Minibinder variants against a Lactobacillaceae glyoxalase family protein

Target, a glyoxalase family protein from Lactobacillaceae: MLIIDCVVKDAIKVYQTYATVFETRLIESSKNLPNLSFNEVIFEIEDMQFHLFDANPQMGWQVPDPNAVQSMWFNIVVNDAHALFERAISAGFEVVVPLMKDEELGIWNSVVKDPFNYSWVIEQNIHEVDFSTRRQILNKRIQKLK

Starting binder: MDEKIEFIIKKLKVLEKYADAYLESYEEQKEEYGDDIDEDELAEYFQESFLKLAEYLYNKVVKKLNE

Predicted structure:
């Protein structure tokens, strides 16, 4: 089993936000336990397990740097991208790429950034586009950039 | 203030944030591609997405008003 660990400022608050946006299944939370020196929450989205835990400078656990180039993001594929987009924006996510239809790639697609500086691609399939065709489309778009 | 009014305002702000993001995306594409952008196509996609979002938000507002 693969678990995704996310360092956050307040794991209880972050989970509460995610629970209004995503369909989550709570596994463990420190919310109702004696508060030691940090909080943590373990939950699932779409059978993917997430572990949120508070930043700790002594352990070298730091929240995302908002000014750093990010090489990773979460890509969530859903049946209703507009519903997820609305919940995300209502919860304070920032729009990076507006939700729009991409007919060549056969998807609805958006990029949003949550208030904790993690990025999410929201995607909904409209029709299949094979891998070779997708690569050609993306390559043409890359060659058009100045 | 009134909980129902605050809810409605929050949902309207979702549409505002979407429109602002669309305008920013349009300006970036215009800067990169100039007059070669297909403005009719972009307007069609914006209209389709905006109307879907507005309908979704309308349904949420109606549910809230009936509580």
């Amino acid at each position: 089993m693969l678990i995704i660990d996310c360092v956050v400022k307040d794991a209880i608050k972050v989970y509460q936000t995610y629970a209004t946006v995503f369909e989550t299944r709570l596994i463990e939370s420190s919310k109702n336990l004696p508060n030691l020196s940090f909080n943590e929450v373990i939950f699932e989205i779409e059978d993917m397990q997430f572990h949120l835990f508070d930043a700790n400078p002594q352990m070298g656990w730091q929240v995302p740097d908002p000014n750093a180039v990010q090489s990773m993001w979460f890509n969530i594929v859903v049946n209703d991208a507009h519903a997820l987009f609305e919940r995300a924006i209502s919860a304070g996510f920032e729009v990076v790429v507006p939700l729009m239809k991409d007919e060549e790639l056969g998807i609805w697609n958006s990029v949003v950034k949550d208030p904790f500086n993690y990025s999410w691609v929201i995607e909904q399939n409209i029709h299949e586009v094979d891998f070779s065709t997708r690569r050609q489309i993306l390559n043409k778009r890359i060659q058009k950039l100045k | 203030m009134d909980e129902k009014i605050e809810f409605i305002i929050k949902k309207l702000k979702v549409l505002e944030k979407y429109a602002d993001a669309y305008l920013e995306s349009y300006e970036e594409q215009k800067e990169e591609y100039g007059d070669d952008i297909d403005e009719d196509e972009l307007a069609e996609y914006f209209q389709e997405s905006f109307l879907k979002l507005a309908e979704y938000l309308y349904n949420k507002v109606v549910k809230k008003l009936n509580e």

The structures and changes in binding described here were computed, not measured.

The first variant changed binder V to I at position 14 and Y to E at 45. V14 had packed against target E86, I89 and S90, and Y45 against target M100 and E103. It was inferior to the starting design by the score. No reliable pose emerged, leaving the cause uncertain.

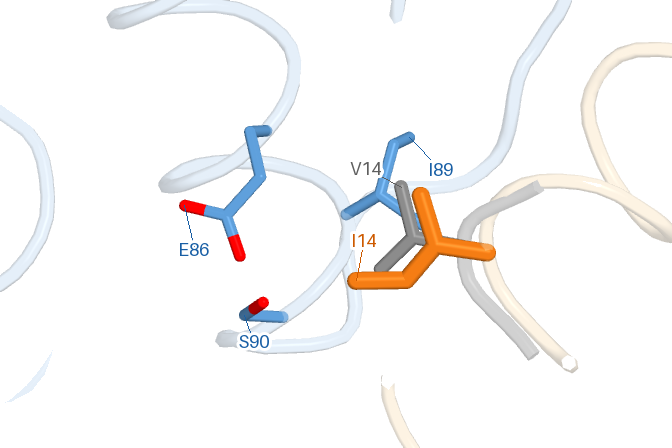
V to I at 14 near target E86, I89 and S90, with the old side chain gray, the new orange and target residues blue. Each close-up shows one of several predicted models, with close polar atoms joined by dashes; the text follows the consensus of the predictions, so the two can differ.

Next came K to M at position 11, F to Y at 46 and Y to F at 56. K11 had formed a salt bridge with target E86 and a hydrogen bond to S90; F46 had grazed target M100, and Y56 had rested on target A83 and E86. Binding was predicted to weaken greatly. The complex was too uncertain to show why.

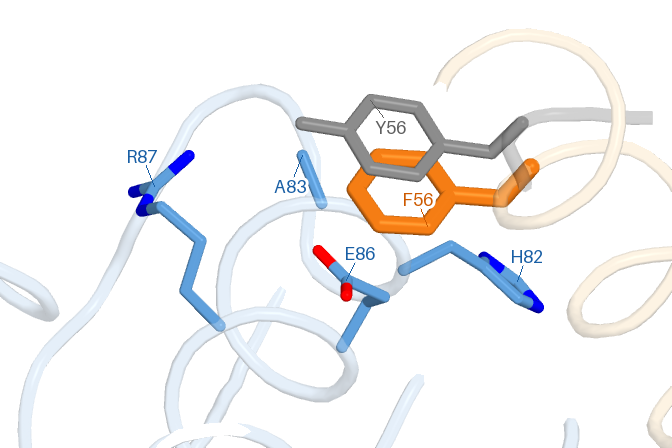
Y to F at 56, overlaid on the earlier pose, near target H82, A83 and E86.

The third variant combined K to R at position 17, Y to H at 18, Y to F at 22 and Y to D at 56. K17 had touched target I89, Y18 target F85, P98 and L99, Y22 target M100, and Y56 target A83 and E86. The set was predicted to be harmless but no improvement, and was dropped. H18 kept the hydrogen bond to the target L99 backbone but packed less, and D56 sat near the like-charged target D80. F22 additionally reached target P98, perhaps compensating.

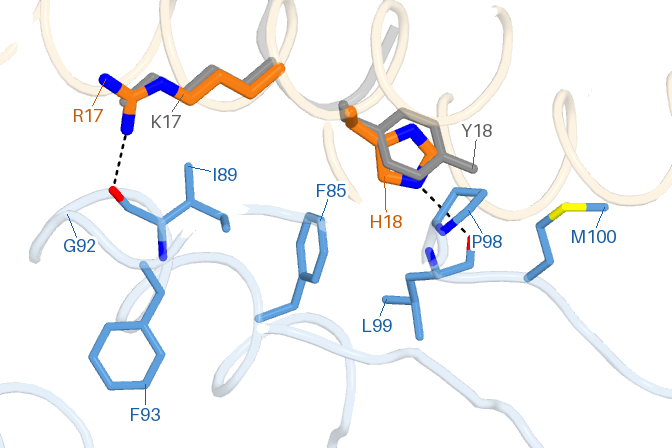
Y to H at 18 and K to R at 17 near target F85, I89 and L99.

Another variant made F to Y at position 7, K to Q at 11, V to I at 14 and S to N at 49. F7 had lacked steady contact, K11 and V14 had met target E86 and S90, and S49 had hydrogen-bonded to target H82 and the L99 backbone. The combination was predicted to be very damaging. Without a dependable pose, no single mutation could be blamed.

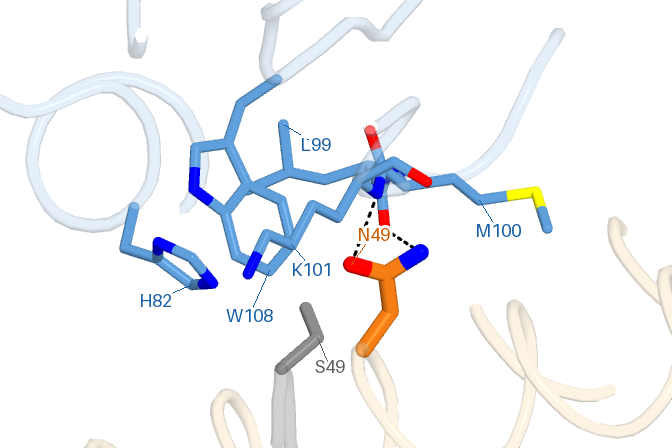
S to N at 49 near target H82, L99 and W108.

K to Q at position 11 was then joined by E to I at 32 and L to T at 53. K11 had paired with target E86, E32 had made a backbone hydrogen bond to target K146, and L53 had packed on target F85. Affinity was expected to fall sharply. The placement was unreliable, though losing both a charge pair and hydrophobic bulk could have contributed.

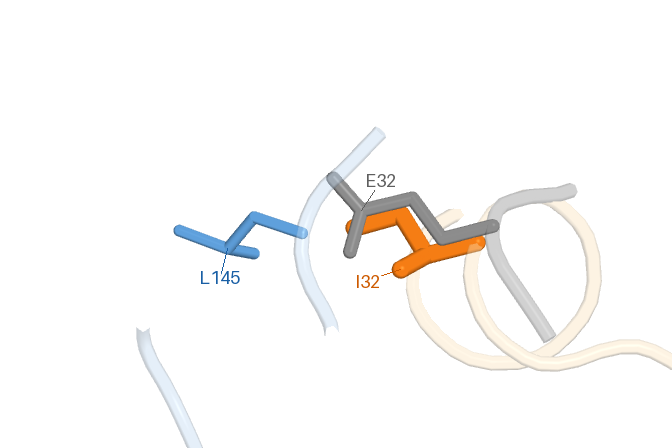
E to I at 32, overlaid on the earlier pose, near target L145.

The sixth variant paired Y to L at position 33 with S to N at 49. Y33 had leaned on target K144, and S49 had met target H82, L99 and W108. Predicted binding was essentially unchanged, so the starting design remained the running best. L33 made no steady contact, while N49 packed on target M100 and hydrogen-bonded to the K101 backbone. Gains and losses may have cancelled.

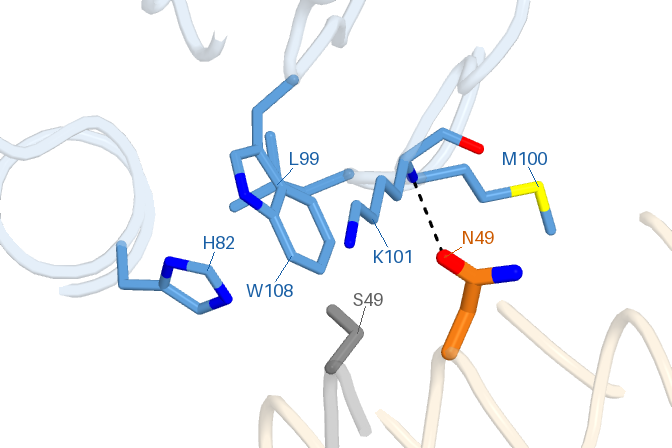
S to N at 49 near target M100, K101 and W108.

Y to P at position 33 came with L to M at 42. Y33 had contacted target K144, and L42 had only brushed target M100. The pair was predicted to be harmful. No trustworthy pose resulted, although proline might have disturbed the first helix.

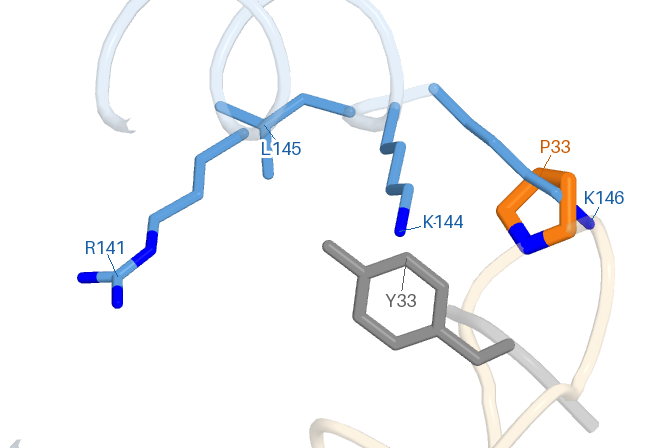
Y to P at 33, overlaid on the earlier pose, near target R141 and K144.

The eighth variant made D to E at position 36, K to E at 52, L to F at 53 and Y to F at 56. D36, in the loop, had lacked steady contact. On the second helix, K52 had touched target H82 and W108, L53 target F85, and Y56 target A83 and E86. The variant was predicted to strengthen binding and became the running best. E52 formed a salt bridge with target K101, both phenylalanines added packing on target H82, and E36 grazed target K144. Charge pairing and fuller aromatic cover plausibly helped, though neither was tested alone.

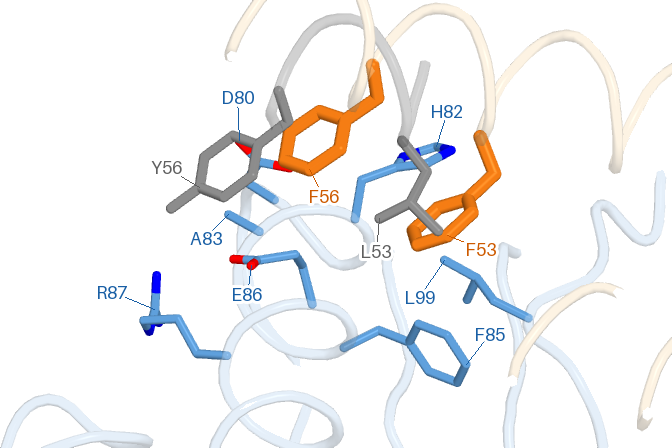
Y to F at 56 and L to F at 53 near target H82, F85 and E86.

Onto this design went V to Q at position 14, A to V at 21, S to Y at 25 and L to N at 57. V14 had packed on target E86, I89 and S90, A21 on target V95 and P98, S25 on target P98, and L57 on target E86. The result was inferior by the score. Y25 spread over target V97, P98 and M100, but V21 lost target P98, and Q14 and N57 hardly reached the target. Polar replacements probably gave up useful packing.

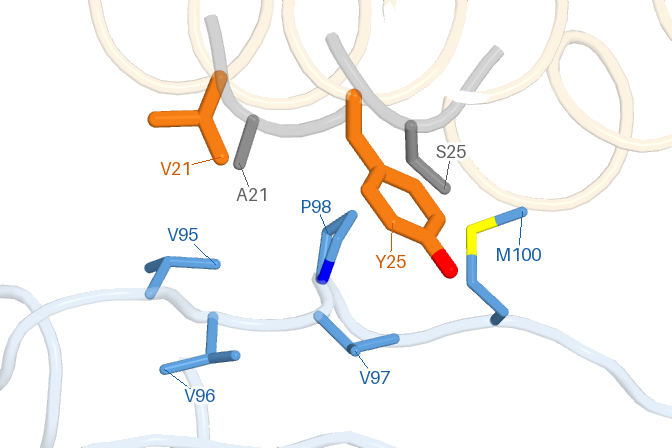
S to Y at 25 and A to V at 21 near target V95, V97 and P98.

The tenth variant changed A to L at position 21 and F to Q at 46. A21 had sat against target V95 and P98, and F46 against target M100. A large reduction in affinity was expected. With no credible pose, crowding at 21 and loss of the ring at 46 remained only possible reasons.

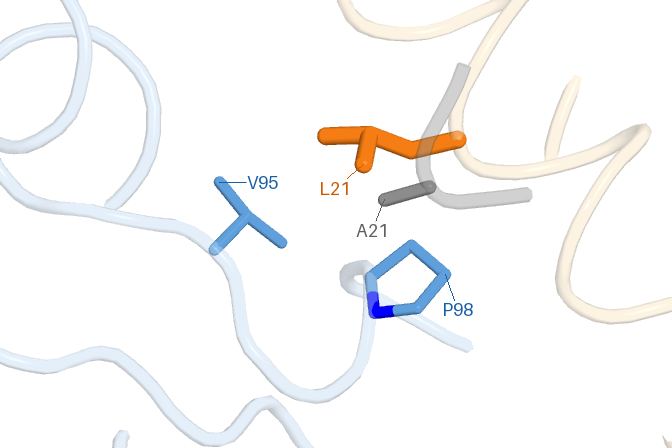
A to L at 21 near target V95 and P98.

Y to L at position 45, F to N at 56 and L to M at 57 followed. Y45 had packed on target M100 and hydrogen-bonded to the K101 backbone, F56 had covered target H82, A83 and E86, and L57 had touched target E86. These mutations were predicted to weaken binding. M57 kept its contact, but L45 had no steady partner and N56 retained only target H82, suggesting that the smaller side chains left surface uncovered.

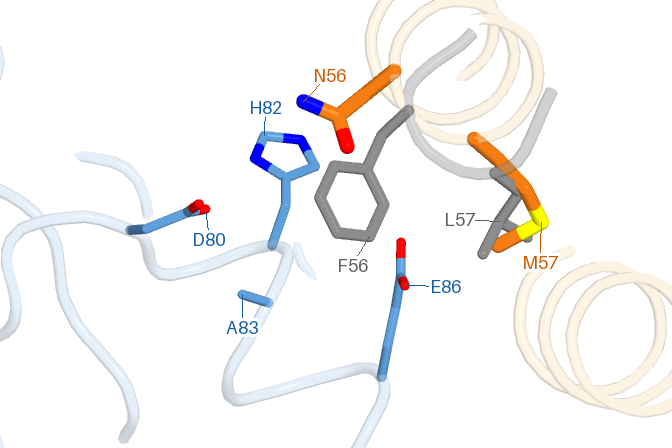
F to N at 56 and L to M at 57 near target H82, A83 and E86.

The twelfth variant made Y to F at position 18, E to D at 52 and F to Y at 56. Y18 had hydrogen-bonded to the target L99 backbone, E52 had paired with target K101, and F56 had lain on target H82, A83 and E86. The set was predicted to be damaging. Packing survived, but F18 lacked the hydrogen-bonding hydroxyl and the shorter D52 lost the salt bridge. A new hydrogen bond from Y56 to target E86 apparently did not compensate.

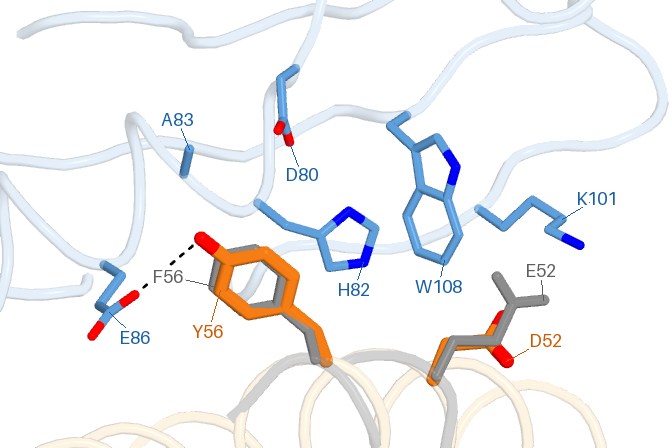
F to Y at 56 and E to D at 52 near target E86, K101 and W108.

Next were K to Q at position 10, Y to L at 22 and F to Y at 46. K10 had by now no steady contact, Y22 had merely skimmed target P98 and M100, and F46 had packed on target M100. This variant was superior by the score and became the running best. Q10 hydrogen-bonded to target S90, Y46 stayed on target M100, and L22 settled against target P98 and M100. Leucine's fit to that nonpolar patch may have helped offset the loss of binder E52's salt bridge.

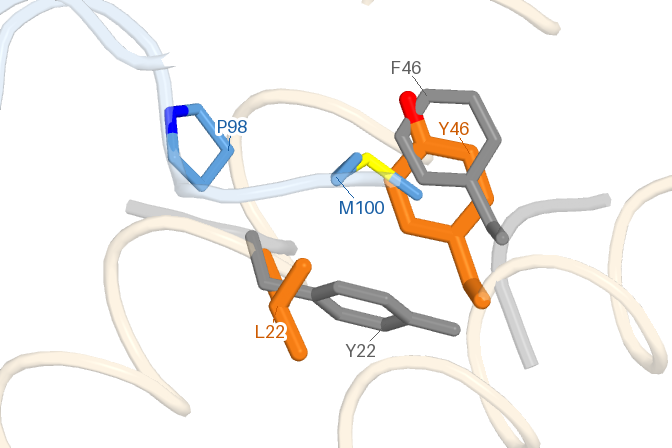
Y to L at 22 and F to Y at 46 near target P98 and M100.

L to E at position 22 was then combined with L to I at 57. L22 had packed on target P98 and M100, while L57 had scarcely touched target E86. The pair was predicted to be very harmful. I57 remained marginal and E22 only grazed target P98, so a charge beside the nonpolar patch was the likelier cause.

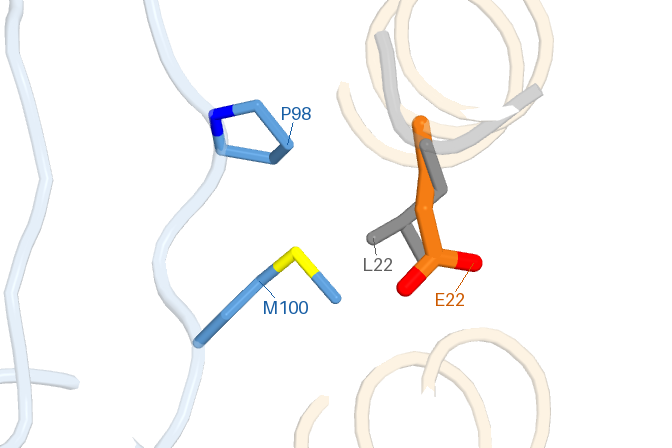
L to E at 22 near target P98 and M100.

Another variant made Q to K at position 10, K to Q at 11, L to Y at 22 and Y to F at 46. Q10 had hydrogen-bonded to target S90, K11 had packed and paired with target E86, L22 had covered target P98 and M100, and Y46 had met target M100. Binding was predicted to weaken markedly. Beyond undoing the previous gains, this left Q11 nearly out of contact with target E86, which probably added to the loss.

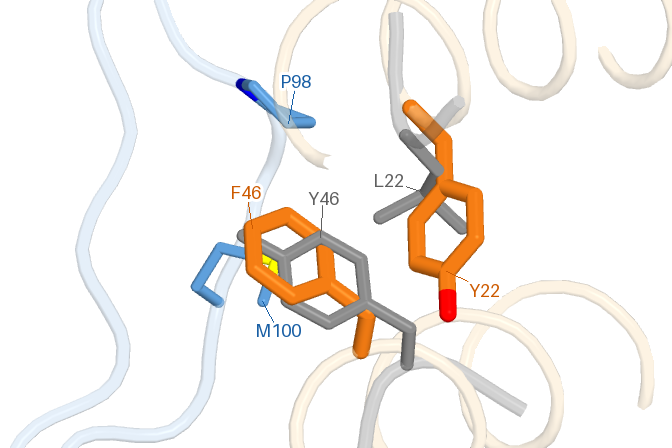
L to Y at 22 and Y to F at 46 near target P98 and M100.

The sixteenth variant changed K to M at position 11 and S to N at 49. K11 had packed and formed a salt bridge with target E86, and S49 had touched target M100. The pair was expected to enhance affinity and was kept. M11 preserved the packing without a charge, and N49 added a hydrogen bond to the target K101 backbone, a plausible source of the gain. Both mutations had appeared in rejected variants, so their effects seemed to depend on the accompanying residues.

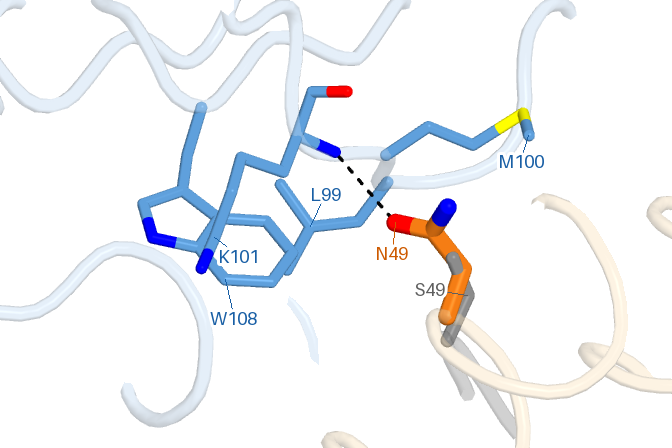
S to N at 49 near target M100, K101 and W108.

That variant was the best overall, far superior to the start by the score and with a confidently predicted interface. It carried Q10, M11, L22, E36, Y46, N49, E52, F53 and F56.

Final binder: MDEKIEFIIQMLKVLEKYADALLESYEEQKEEYGDEIDEDELAEYYQENFLEFAEFLYNKVVKKLNE

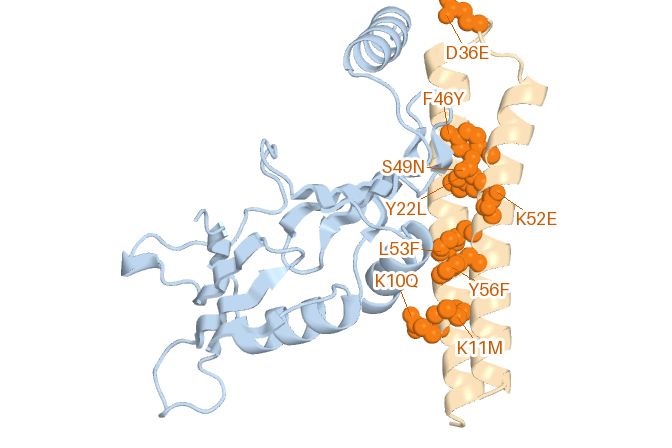
The final complex, with the target pale blue, the binder pale orange and changed side chains as orange spheres.

Although mutations were always tested in groups, the predictions favored covering two target surfaces. Against the target helix bearing H82, F85, E86 and I89, they favored phenylalanines at binder positions 53 and 56, nonpolar V14 and L57, and an M11 able to pack on target E86, with binder K60 supplying a salt bridge. Along target V95 to K101, they favored small A21, aliphatic L22 and aromatic Y46, with binder Y18, Y45 and N49 hydrogen-bonding to the target backbone and binder E52 resting on target W108. They argued for avoiding a charge at binder position 22, glutamine at 11, larger side chains at 14 and 21, and loss of the tyrosine at 45 or of the hydrogen bond at 18.